# Mutating an antibody Fv against a flavodoxin-like domain-containing protein

The target is a flavodoxin-like domain-containing protein: MDYQGKKCLIAYFSHAGMNYVSGKIVDLPVGNTERAAQMLRLFTGGDLFHIRTASVYPNDYQEVVKIAKKEKADNARPVLERDIDSIDDYDVIFLGYPNWCGTMPMALWTFLENHDFTDKTIYPFCTHEGSGVGHSLEDIHALCPTAKLGKSLALLGTTIEDAEDDIRRWLRD

The starting Fv, with each chain numbered sequentially: VH: QVQLVQSGAEVKKPGASVKVSCKASGYTFTDYYMNWVRQAPGQGLEWMGEISRGGGIKYYDEKFQGRVTMTRDTSISTAYMELSRLRSDDTAVYYCARLDLRSLFAMDYWGQGTTVTVSS VL: DIQMTQSPSFLSASVGDRVTITCRASQSINSYLAWYQQKPEKAPKRLIYKASTLASGVPSRFSGSGSGTEFTLTISSLQPEDFATYYCQQVLTIHLTFGQGTKLEIK

In silico complex, binder last:
């Protein structure tokens, strides 16, 4: 992976709050994708950017699933709370997201469409509970056809606390 | 040798603003994050926020969102923290602290502190 | 936010004593924890990072242990210069969090 000596942005979407952990619903102050992004910042020195929607997703899991399905069906572009002014200074984009409805959350469409990724390298990292990356890599390629799409990493959310070695191996590749 | 030298003590009235400077030397300023931490009299350490190495991304604790602005001027290796609409409970010592990525984000060097007193 | 809880808040001890201070995290922080010493009217000084690694220039009587949610700072034989306030800090997330502090006083 060719990130050393380059300016890295770690752009990610993460949903904190009520999550399944080992068969129980618990309130996590830090979501799984955010934990992965924080470890990635530690290892790469990249700048974190938390992609947040202007409208807050509810804490209830089933309500989030309903909203996520509707956003995907409607091909929605959720308005972001704020966006980075420019990505021009970054050569490498680590793009992080949970698998929602078989792909990335629609907020990532908003982010990816708002910026020019020409000549940048995108390394996706996706958190999931068994479904892997879904269709997200194809969707990223369609949104960013002039970017280089690098090797992706799929991380199981249930064991995210143990993902350090997986992330290190991914970075060494 | 790494040094972080802060501006001098300030006395302010409620409703005013204060801007504290932190001049860095002895290292490559743009390789490190800058954090701001305050300590009210007799109280513990309170994280206020962080500004990215180039200054393009800022994170503020929710308690200060809307009142705090963190900036940096890379041409003079200086970071700034401005706190507006001051209240008496903003009386504290304000520290800048460098975040060392090689030490896993521990704050390895701290400024000497700037005392800000807010009183009528 | 990840909350950090220290115990005890105050500790009275004599020179030569063995002292232990504990720190609990509300969510696992792996080993991403630092310990600081602060003397009156001085900036904090880093003692330990990554839970157990001693910072340069810190005496070997200081040690740290723990991972996940439970961490300890130990001073094996207390010296006069060790009377201070001690803070833990989680350093996993960008929203850094300090414990409330433990003031160590002369008995």

Every structure and binding effect described here is computed rather than measured.

## Light-chain Q27M

Predicted binding is stronger with Q27M, and this variant becomes the incumbent. The CDR-L1 glutamine hydrogen-bonds to the backbone of target V30, whereas methionine lies against V30 and R35. A flexible, nonpolar side chain probably suits the valine and the arginine's aliphatic stem.

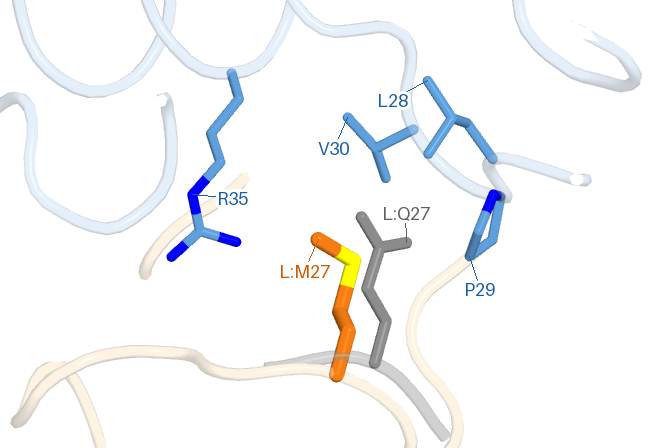
Light-chain Q27M near target V30 and R35, with the old side chain gray, the new one orange and target residues blue. Throughout, dashed lines are the polar contacts of just the one model drawn; the text follows the consensus of the predictions, so the two can differ.

## Heavy-chain Y33A, E50Y, F105W; light-chain Y32R

This variant is far inferior by the score and cannot be placed reliably on the target. It removes the heavy-chain groups that bond to target D47 and R41, and puts a light-chain charge where a ring covers L42. Any of these could be responsible.

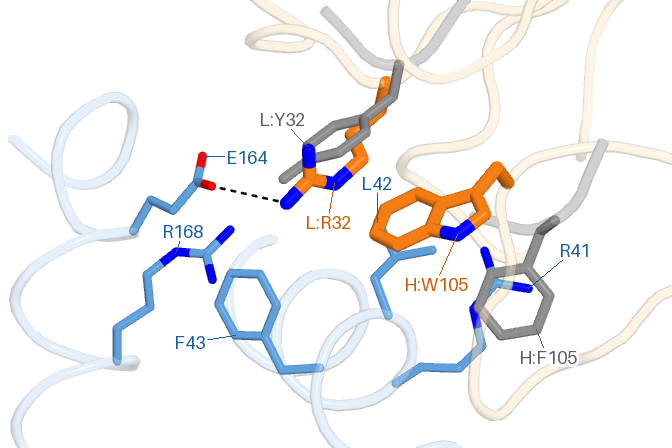
Light-chain Y32R and heavy-chain F105W with target R41, L42 and E164.

## Heavy-chain E50L, Y59T, F105L

Predicted binding is about unchanged, so the incumbent stays. The salt bridge to target R41 disappears, along with these positions' contacts to L42 and L48 and neighboring bonds to D47. The backbones of light-chain V91 and L92 now hydrogen-bond to R41, which may compensate.

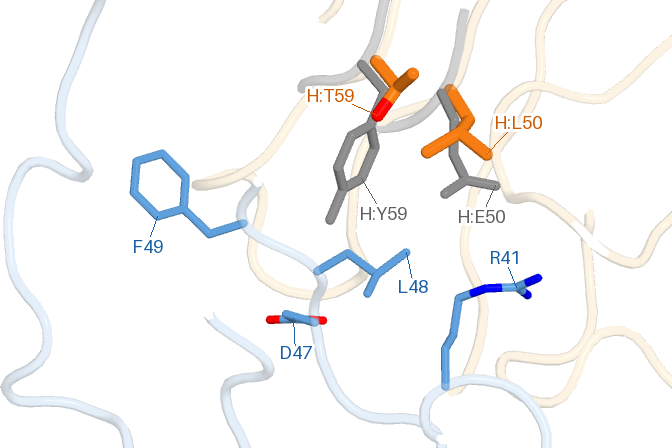
Heavy-chain Y59T and E50L with target R41, D47 and L48.

## Heavy-chain G56R, L99S; light-chain Y32F

The combination is superior by the score and is carried forward. In CDR-H2, R56 forms a salt bridge to target D89 that glycine cannot offer, while S99 in CDR-H3 makes no lasting contact. Light-chain F32 keeps its ring on target L42 but loses the hydrogen bond to E164. The new charge pair is a plausible contributor, though it is not tested alone.

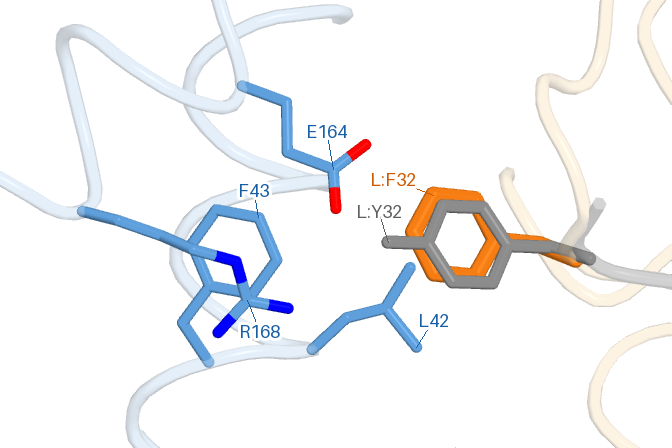
Light-chain Y32F beside target L42, F43 and E164.

## Heavy-chain S52N, R102Y, A106S; light-chain I94V

Together these give stronger predicted binding and a new incumbent. Heavy-chain N52 hydrogen-bonds to target D47, which the shorter serine only grazes; Y102 and S106 in CDR-H3 have no stable partner. In CDR-L3, V94 retains target L48 and adds packing against R41 and a backbone hydrogen bond to Q38. The smaller side chain may let that loop settle closer.

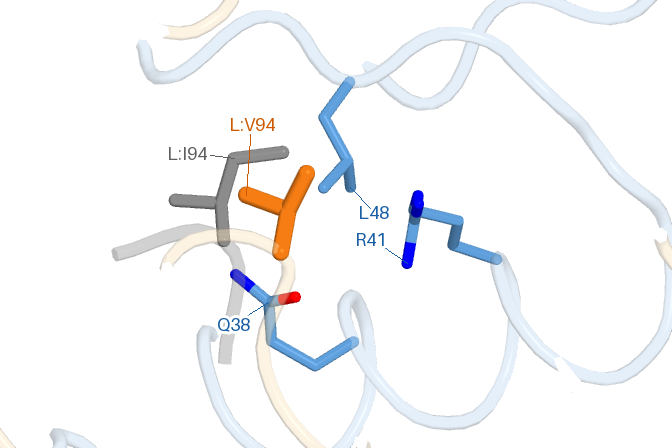
Light-chain I94V among target Q38, R41 and L48.

## Heavy-chain R56G; light-chain M27Q, T93G, V94I

Predicted binding is weaker for this set, mostly reversions. Losing heavy-chain R56 removes bonds to target D89 and Y90, while the light chain loosens its hold on V30, Q38 and R41. The cost may be spread across both chains.

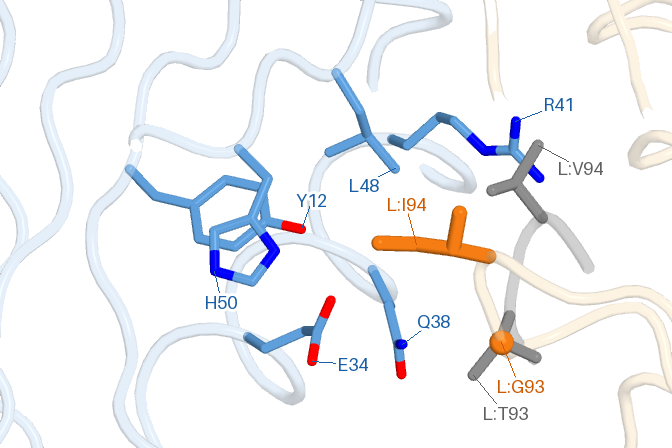
Light-chain V94I and T93G with target Q38, R41 and L48.

## Heavy-chain E50Q, Y59M; light-chain S28D

By the score this variant is far inferior, and its binding mode is uncertain. Heavy-chain positions 50 and 59 tolerate other replacements, so their incumbent contacts with target R41 and L48 may not be the whole explanation. Light-chain S28 rests against target E161, where an aspartate could be repelled.

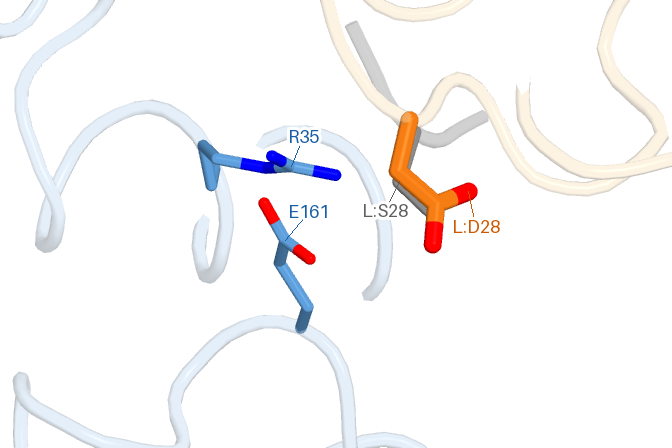
Light-chain S28D with target R35 and E161.

## Heavy-chain D100F, L104A

These CDR-H3 mutations leave predicted binding much the same and are not kept. Position 100 has no persistent target contact as either residue, and position 104 only brushes target L42 before and after, so little changes at the interface.

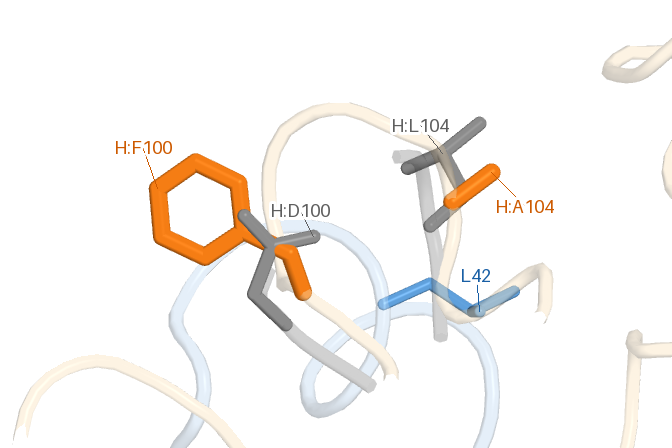
Heavy-chain L104A and D100F with target L42.

## Heavy-chain F105L; light-chain M27Q, N30F, L92F

Predicted binding is much weaker, with no dependable model of the complex. In CDR-L1, phenylalanine cannot reproduce the hydrogen bonds from N30 to target R35 and the E161 backbone. Extra bulk at light-chain position 92 might also crowd the target helix, but the effects cannot be separated.

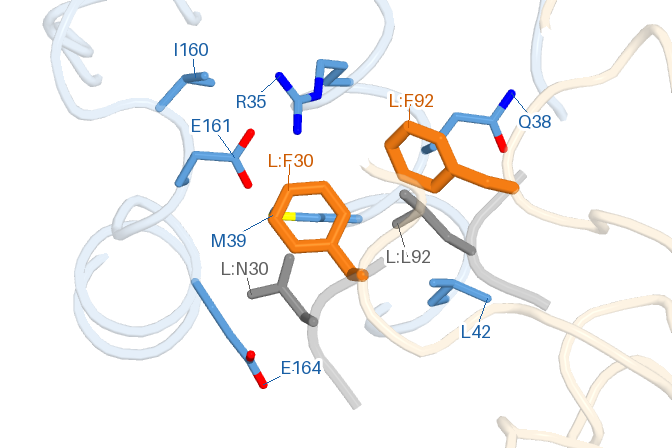
Light-chain N30F and L92F with target R35, Q38, L42 and E161.

## Heavy-chain N52H, Y59Q

This CDR-H2 pair is far inferior by the score. H52 still hydrogen-bonds to target D47, but Q59 gives up the tyrosine's packing on L48 and its bond to that backbone. That loss may matter more here than in the Y59T variant, where new bonds to target R41 appear; the bulkier histidine could also contribute.

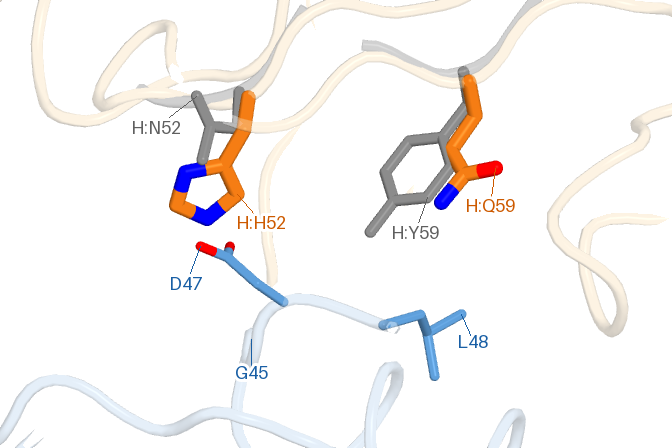
Heavy-chain N52H and Y59Q near target G45, D47 and L48.

## Heavy-chain D100F; light-chain V91N

This pair is superior by the score, and both mutations join the incumbent. Heavy-chain F100 still finds no steady partner, and N91 in CDR-L3 skims target L42 as valine does. Nearby, light-chain F32 gains packing against target M39. The effect may be indirect, since the mutated residues' own contacts do not explain it.

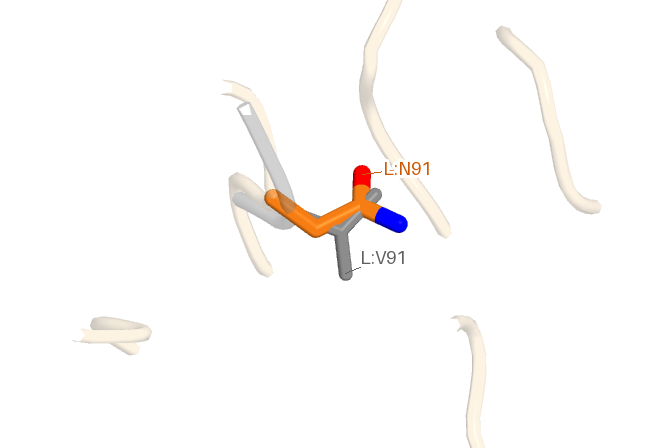
Light-chain V91N, with no target residue close enough to draw.

## Heavy-chain L101H

L101H makes little difference to predicted binding, and leucine stays. This CDR-H3 position shifts from target F43 and T44 to T44 and G45, apparently trading one patch of packing for a comparable one.

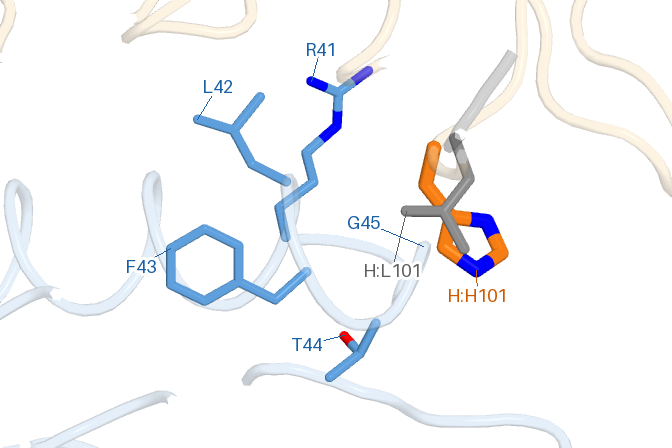
Heavy-chain L101H beside target F43, T44 and G45.

## Light-chain N30Y, F32D, N91M

Much weaker predicted binding follows, and no pose can be trusted. The variant replaces both the amide that bonds to target R35 and E161 and the ring that covers M39, L42 and F43. Aspartate is probably a poor match for that hydrophobic patch, though its share of the loss is unknown.

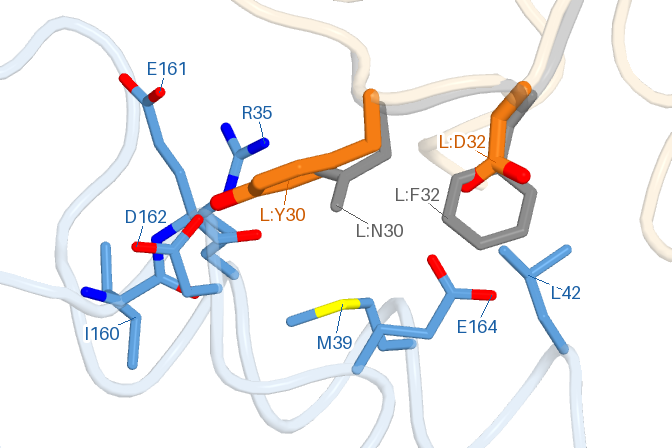
Light-chain F32D and N30Y, laid onto the earlier design's pose, with target R35, M39, L42 and E161.

## Heavy-chain I57L, F105L; light-chain S28K, L92V

The variant is far inferior by the score. Light-chain K28 adds a salt bridge to target D162, V92 remains peripheral, and heavy-chain L57 keeps its contact with D47. However, heavy-chain L105 loses target R41, and heavy-chain L101 leaves F43 and T44. Poorer CDR-H3 packing may outweigh the added polar contacts.

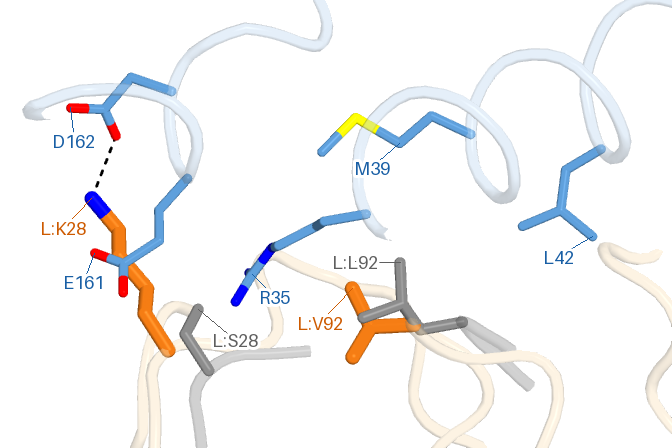
Light-chain S28K and L92V with target R35, E161 and D162.

## Heavy-chain L101Y; light-chain I29K, N30E

Here predicted binding is much weaker. Heavy-chain Y101 keeps target F43 and T44 and adds G45, so suspicion falls on CDR-L1, which loses its hydrogen bonds to R35 and E161 and its packing on V30. Light-chain E30 brings negative charge near target E161 and E164, and K29 may disturb the loop's shape.

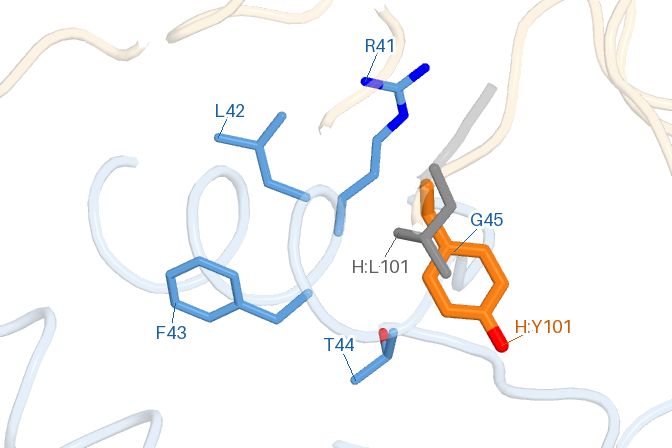
Heavy-chain L101Y near target F43, T44 and G45.

## Heavy-chain L101P

On its own, L101P is far inferior by the score. Proline contacts target G45 instead of F43 and T44, and light-chain F32 loses M39. Since histidine is tolerated here, proline's short reach or constrained backbone is the likely problem.

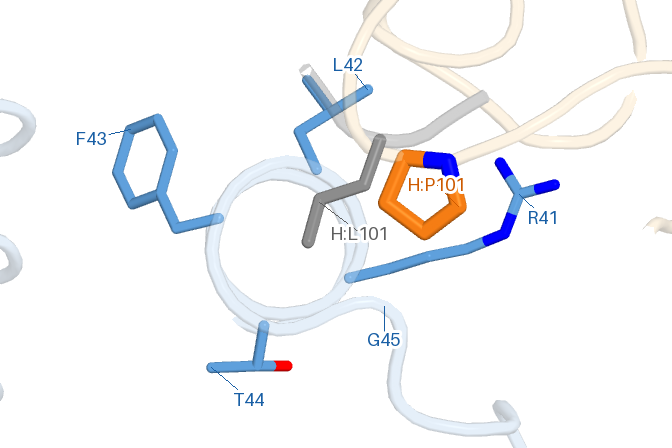
Heavy-chain L101P with target F43, T44 and G45.

## Light-chain F32Y

Restoring tyrosine leaves predicted binding about level, so F32 is retained. The hydroxyl regains its bond to target E164 and the ring stays on L42, but packing against M39 and F43 is lost. The exchange seems even, suggesting that the earlier gain with Y32F owes more to its companion mutations.

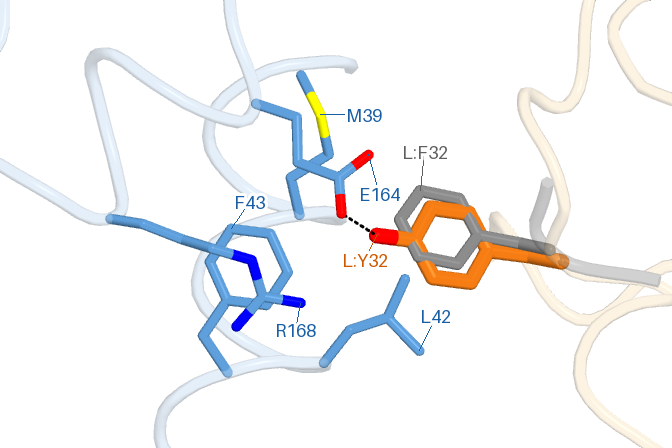
Light-chain F32Y among target M39, L42, F43 and E164.

## The mutations carried forward

The best design carries heavy-chain S52N, G56R, L99S, D100F, R102Y and A106S with light-chain Q27M, Y32F, V91N and I94V. Its predicted binding is far stronger than that of the starting Fv, and its interface is modelled with confidence.

The final sequences: VH: QVQLVQSGAEVKKPGASVKVSCKASGYTFTDYYMNWVRQAPGQGLEWMGEINRGGRIKYYDEKFQGRVTMTRDTSISTAYMELSRLRSDDTAVYYCARSFLYSLFSMDYWGQGTTVTVSS VL: DIQMTQSPSFLSASVGDRVTITCRASMSINSFLAWYQQKPEKAPKRLIYKASTLASGVPSRFSGSGSGTEFTLTISSLQPEDFATYYCQQNLTVHLTFGQGTKLEIK

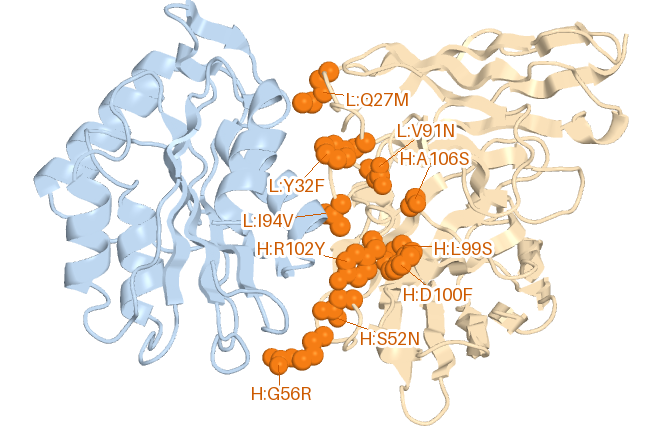
The final complex, with the target pale blue, the binder pale orange and side chains that differ from the start as orange spheres.

The predictions favor nonpolar cover over target M39, L42 and F43, supplied by an aromatic ring at light-chain position 32 and by heavy-chain L101 and F105, with histidine also acceptable at 101. Alongside, they favor light-chain M27 against target V30, small neutral light-chain S28 and N30 at R35 and E161, and compact light-chain V94 by Q38, R41 and L48.

The favored heavy chain offers complementary polar groups: E50 for target R41, N52 for D47, R56 for D89, and Y33 and Y59 for the backbones of G45 and L48. Most of these preferences rest on combined mutations, and E50, Y59 and F105 can be replaced without predicted cost in one variant.

The predictions argue against proline at heavy-chain position 101 and, less directly, against new charges in CDR-L1 or bulky rings in place of light-chain N30. An extra salt bridge is not expected to help if packing around the target helix is lost with it.